A phenylalanine on one strand of bacterial riboflavin kinase lay at the heart of the site studied here, with a glutamate, a helix and several loops around it. This enzyme, which converts riboflavin to flavin mononucleotide, was the target for a nanobody of 120 residues. All structures and binding outcomes were computed, and none was measured.

Target sequence: MQTVTGIITPHRGRGTRLGVPTINLPAPADIPDGVYAGYVQHQSNRYPAAVFVGAAITFGEQDRQIEAHIIDQTITLTGAVTIDLIKCIRPNQRFPNSEQLQQQMQSDIRVIKQCLQELSQNN

Starting nanobody: QVKLQQSGGGLVQPGGSLRLSCAASESISRPHVMGWYRQAPGNQRELVATISSGGRIKYADSVKGRFTISRDNAKNTVYLQMNNLEPGDTAVYYCNLVVYALAGLSYEYWGQGTQVTVSS

This is the structural model for those sequences.
């Protein structure tokens, strides 16, 4: 398990990515690119999340980012957060169209939910 | 569903110039990178030049100073001005568009390819 801590400011209101708000932080060099099952910790709450690590375009520059999507909630968080990366469920990939990317992300959320449920049952 | 329509290319003598165009079928509001790759027979496809939605430009070392990439946002079109062409520039040139949805998650489109031949 790896953790990343950062501070978030209000994002662009509505979550236009995946239809929900996302949390963006710079990705440390020692965290491999990929799609992870994880959690977002904020204050005393811990939310299941899909965590994306890889290249992004920010402020006109291509940098490595961690983008966390809280599963099944439309909550907007501000202030200090901690992102727990529990398990990499697949490597990143480039898709031939936006529809296939969206289908894969829906499958990723299902896999992540099952992964986190199984891990919590074994603990 | 974005389509990339390429135009330009052809046969030119060494030292000559060509301009390639690549028009996207719709405007792209997401962060993205458009550019040109080329592939000569027997070789792998290689980067030539890219321009990001934020305006950042990259060139392959082999074309710096000779090629210029630009875009016309109103026409959803990128251009590659190729000057002082050399026989080593002979290749099929492919337009590429990469759209970024999330960190590490992207989708891409390719143009149909345009032959550029530089020979005496």

Residues are numbered sequentially along each chain, without an antibody numbering scheme. The nanobody began with most of its contacts in CDR3, between V98 and E108, while P31 in CDR1 touched target I57 and R56 in CDR2 touched target E61.

## Step 1: G104A

Carrying G104A, the nanobody was predicted to be a much weaker binder than the starting design. Its G104, in CDR3, had formed a backbone hydrogen bond with target A55. With alanine there, the complex could not be modelled reliably. Glycine fits tight spaces and adopts backbone angles that other residues resist, so even a methyl group may have crowded the target or distorted the loop. The edit was discarded.

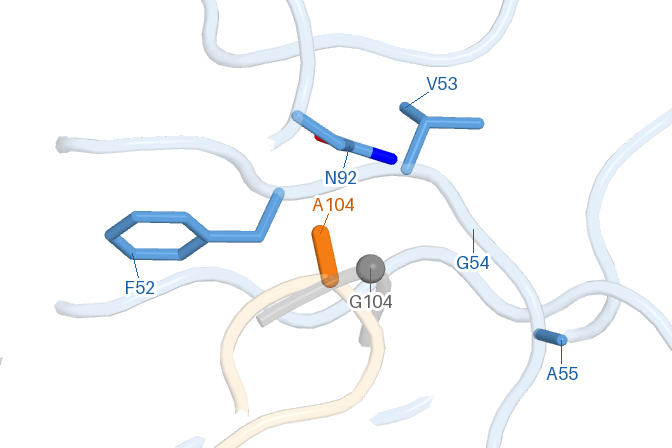
G104A near target F52, G54 and A55, with the old side chain in gray, the new one in orange and target residues in blue. Here and below, any dashes link polar atoms that lie close in one sampled model; the text follows the consensus of the predictions, so the two can differ.

## Step 2: V98A

Under V98A, the computed affinity hardly moved. The binder's valine, early in CDR3, had rested against target R94, which alanine only grazed. Elsewhere, binder V33 gained contact with target I57, and binder L102 lost contact with target R17. The valine's packing apparently contributed little, and the starting design remained the best design so far.

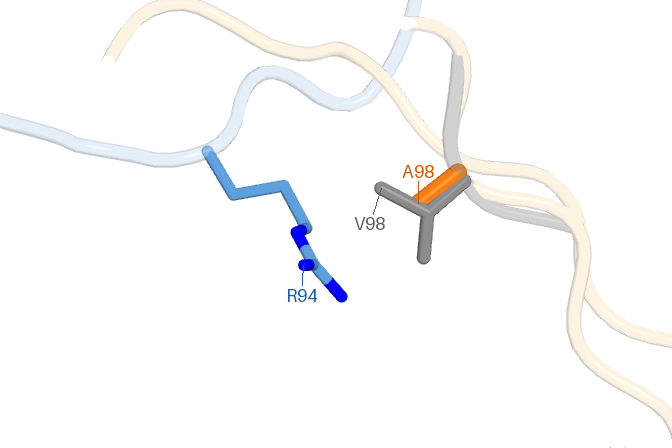
V98A beside target R94.

## Step 3: Y107L

Y107L rendered the nanobody neither more nor less potent in predicted binding. Like the tyrosine, leucine lay against target F95, N97, S98 and L101, where a loop runs into a helix. Binder L105 gained contact with target F95, while binder A101 and L102 drew away from target L101 and R17, respectively, and binder S106 lost its hydrogen bond to target R94. An aliphatic side chain could apparently cover this surface adequately, but tyrosine was retained.

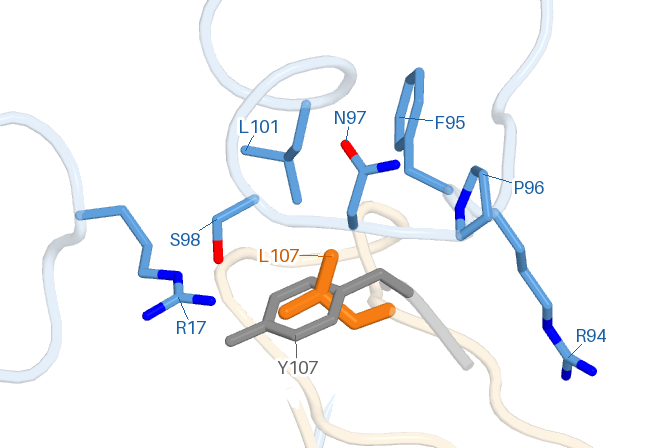
Y107L among target F95, N97, S98 and L101.

## Step 4: G54R and L102K

When introduced together, G54R and L102K improved modelled binding. In CDR2, the binder's glycine had only brushed target G60, whereas arginine lay against target I57, which binder V33 now reached as well. In CDR3, L102 had touched target R17, L18, F52, E67 and M105. Lysine gave up R17 and L18, kept the others and formed a salt bridge with E67.

Both new residues have a hydrocarbon stem that can cover nonpolar surface, and lysine's positive tip suited the nearby glutamate. Either edit or both could have supplied the gain. The pair was carried forward in the new best design so far.

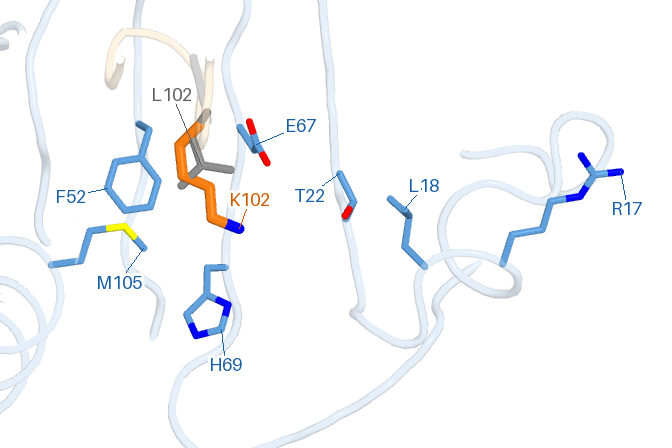
L102K near target F52, E67 and M105.

## Step 5: K102F and G104M

K102F and G104M together were expected to lower affinity sharply, and neither was kept. No dependable model of the complex emerged. The edits removed the binder lysine that paired with target E67 and the glycine that bonded to target A55. Step 1 made the glycine's loss a likely cause, although this pair alone could not separate the effects.

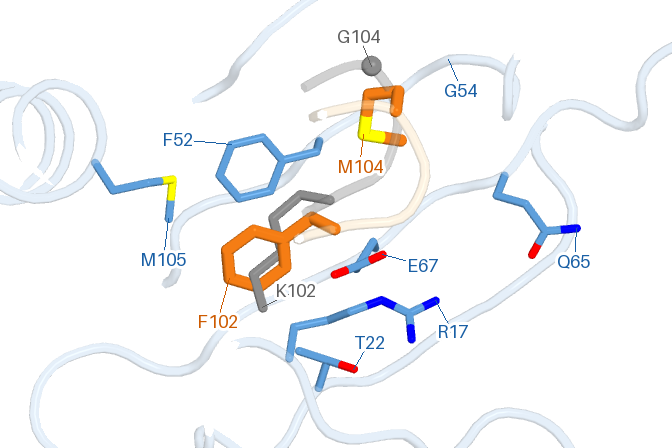
K102F and G104M near target F52, G54, E67 and M105.

## Step 6: Y107W

Carrying Y107W, the nanobody was probably no different a binder from the best design so far. Tryptophan met the same target residues as tyrosine: F95, N97, S98 and L101. The larger ring was accommodated but found no new partner, so tyrosine stayed.

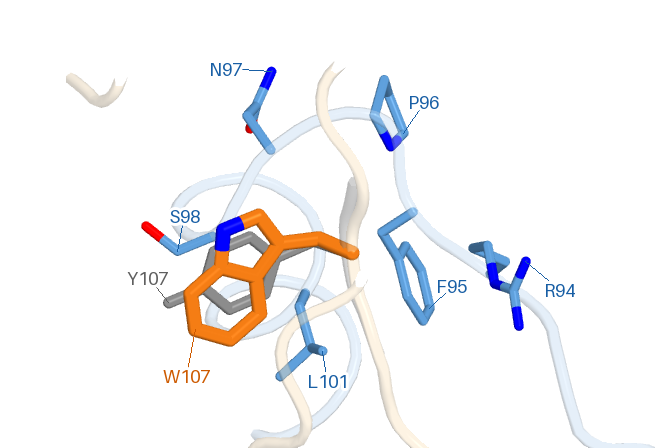
Y107W beside target F95, N97, S98 and L101.

## Step 7: G104V and E108K

Under G104V and E108K, predicted affinity fell steeply. The binder's placement became too uncertain to assign contacts. Valine put a branched side chain where glycine had approached target A55. Binder E108 had formed a salt bridge with target R94 and a backbone hydrogen bond with target F95, so lysine would have brought like charges together. Either change could plausibly have done the damage, and both were dropped.

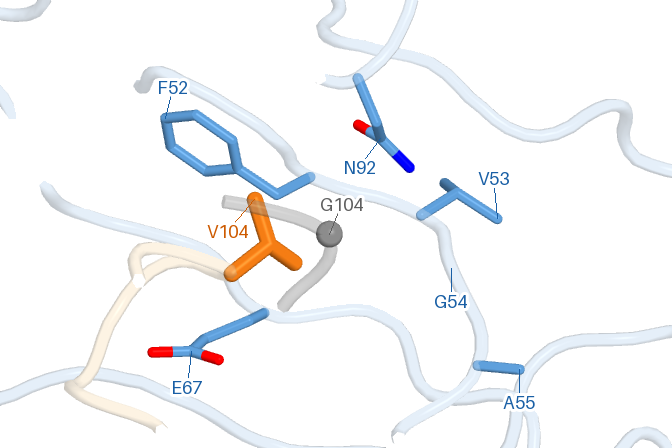
G104V near target F52, G54 and A55.

## Step 8: K102F

K102F alone rendered the nanobody about as potent in computed binding as the best design so far. Phenylalanine gave up the salt bridge but still touched target F52, E67 and M105, and added target T22. Binder L105 lost contact with target L101.

Aromatic packing may have compensated for the missing charge. Since the salt bridge appeared dispensable, the result also pointed to G104M as the main problem in step 5. Lysine was retained.

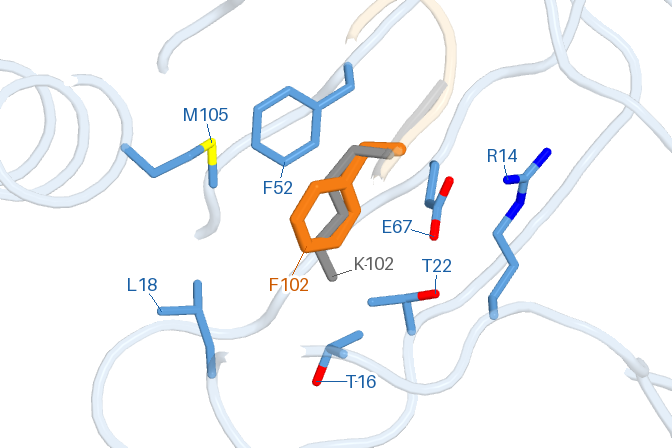
K102F among target T22, F52, E67 and M105.

## Step 9: S106A and Y107F

When introduced into the binder, S106A and Y107F severely impaired predicted binding, and the pair was rejected. Each removed a hydroxyl group, and together they left no trustworthy model of the complex. Binder S106 had hydrogen-bonded to target R94 and, through its backbone, to target F95, while Y107 lay along target F95 to L101.

The contacts did not readily explain so large a loss: in step 3, both the tyrosine and the bond to R94 had disappeared without evident cost. Serine may also have helped shape the loop, but neither edit was tested alone.

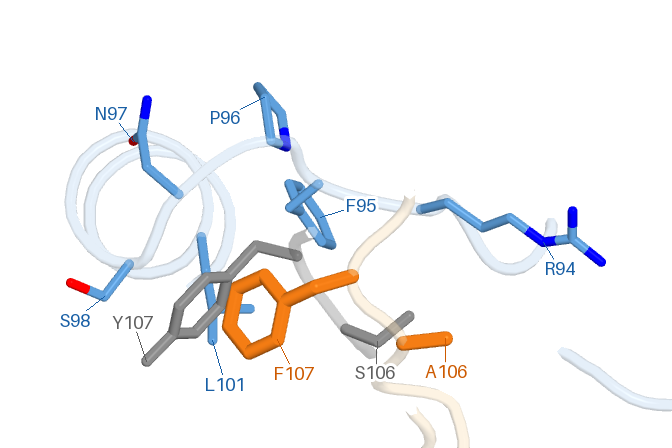
S106A and Y107F near target R94, F95, N97 and S98.

## Step 10: A103K and Y107K

A103K and Y107K were expected to reduce affinity greatly. Binder A103 had nestled against target F52, G54 and Q65, with its backbone hydrogen-bonded to target E67. The new complex could not be placed with confidence. Lysine may have been too long for the alanine's niche, or its charge may have been unsuitable beside target F95 and L101, which Y107 had covered. Neither edit was carried forward.

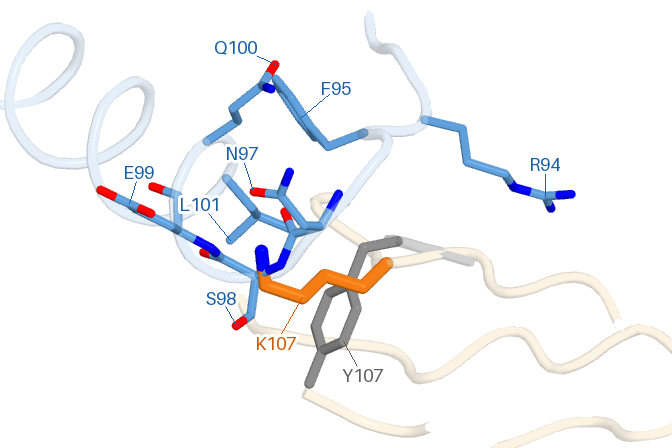
Y107K, laid onto the earlier design's pose, near target F95, N97, S98 and L101.

## Step 11: L105Y

Carrying L105Y, the nanobody was predicted to bind far more weakly than the best design so far. The binder's leucine had sat among target F52, L101 and M105. With tyrosine, no convincing bound arrangement was found. Its long, rigid ring was perhaps too bulky for that space, and leucine stayed.

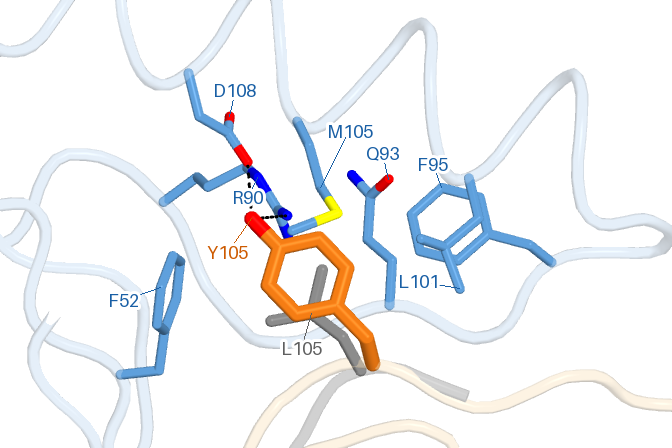
L105Y near target F52, R90, F95, L101 and M105.

## Step 12: L105Q

Under L105Q, the modelled affinity moved upward. Glutamine kept the leucine's contact with target F52, gave up target L101 and M105, and formed hydrogen bonds with target R90 and N92. The pocket thus had a polar side that leucine could not use. A slender, flexible amide could presumably reach it where a tyrosine ring could not fit. This variant became the best design so far.

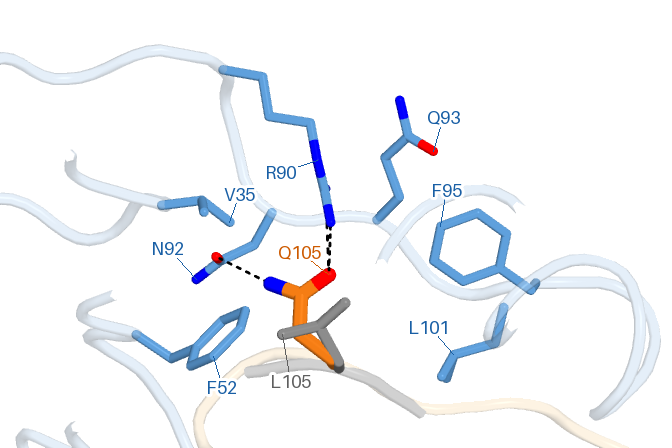
L105Q among target F52, R90 and N92.

## Step 13: Y107W

Y107W, now made alongside binder Q105, rendered the nanobody more potent in predicted binding and was carried forward. Tyrosine and tryptophan both lay against target F95, N97 and S98, so the contacts did not explain the gain. The same edit had been neutral in step 6, when the binder still had L105. Glutamine may have settled the loop so that the broader ring sat more favorably, suggesting that an edit's value can depend on its neighbors.

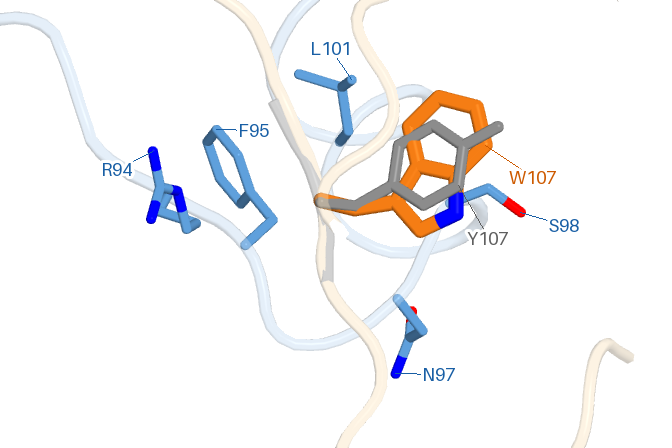
Y107W against target F95, N97 and S98.

## Step 14: Y100E

When introduced into this binder, Y100E had no clear effect on computed binding. The tyrosine had leaned on target A55 and I57. Glutamate kept contact with I57 and hydrogen-bonded to its backbone, but brought a negative charge close to target E67.

Binder S52 and Q105 gained contact with target T58 and M105, respectively, and binder S106 gained a backbone bond to target Q93. Meanwhile, binder P31 and R54 left target I57, and binder G104 lost its bond to target A55. Gains and losses apparently balanced, and tyrosine was kept.

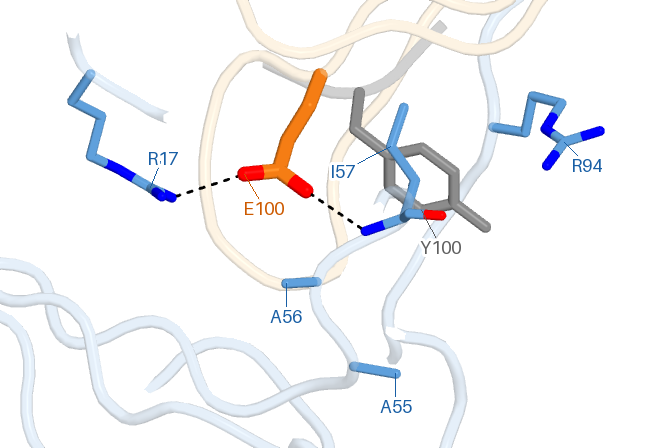
Y100E near target A55, A56 and I57.

## Step 15: A103W

A103W in the binder was expected to lower affinity substantially. Tryptophan touched target F52 and M105 and hydrogen-bonded to target E67, but lost the alanine's contacts with target G54 and Q65, and the nanobody shifted on the target. Binder Q105 made new contacts with target N92 and the backbone of Q93. However, binder K102 came away from target F52 and E67, and binder V33 from target I57. The ring probably could not fit without displacing its neighbors, and the edit was discarded.

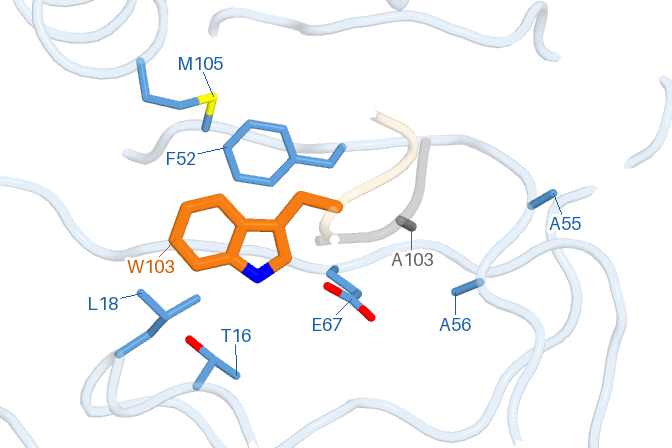
A103W near target F52, A55, E67 and M105.

## What the target wanted

The best design overall came from step 13 and carried G54R, L102K, L105Q and Y107W. It was predicted to bind far better than the starting nanobody, with a confidently modelled interface.

Final nanobody: QVKLQQSGGGLVQPGGSLRLSCAASESISRPHVMGWYRQAPGNQRELVATISSRGRIKYADSVKGRFTISRDNAKNTVYLQMNNLEPGDTAVYYCNLVVYAKAGQSWEYWGQGTQVTVSS

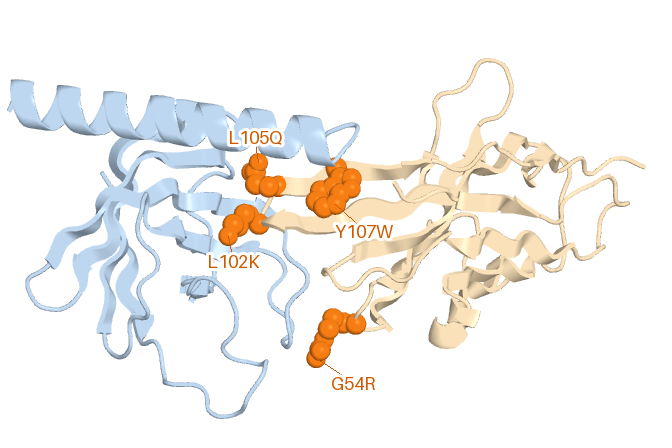
The final complex, with the target in pale blue, the binder in pale orange and side chains that differ from the start as orange spheres.

The predictions favored an interface carried by binder positions 102 to 108, gathered around target F52 and joined by backbone hydrogen bonds to target A55, E67 and F95. Position 102 accepted either lysine or phenylalanine beside target E67. Position 103 suited a small alanine, and 104 appeared to need glycine. Position 105 favored glutamine, which reached target R90 and N92, and in its presence 107 favored tryptophan. Serine at 106 and glutamate at 108, both beside target R94, were best left in place, though neither was tested alone.

Around this core, binder P31, V33, S52, R54 and Y100 covered target I57, with the arginine's own contribution unresolved, and positions 98 and 100 tolerated the edits tried. Above all, the predictions favored avoiding any side chain at binder position 104, bulk at 103 and a large ring at 105.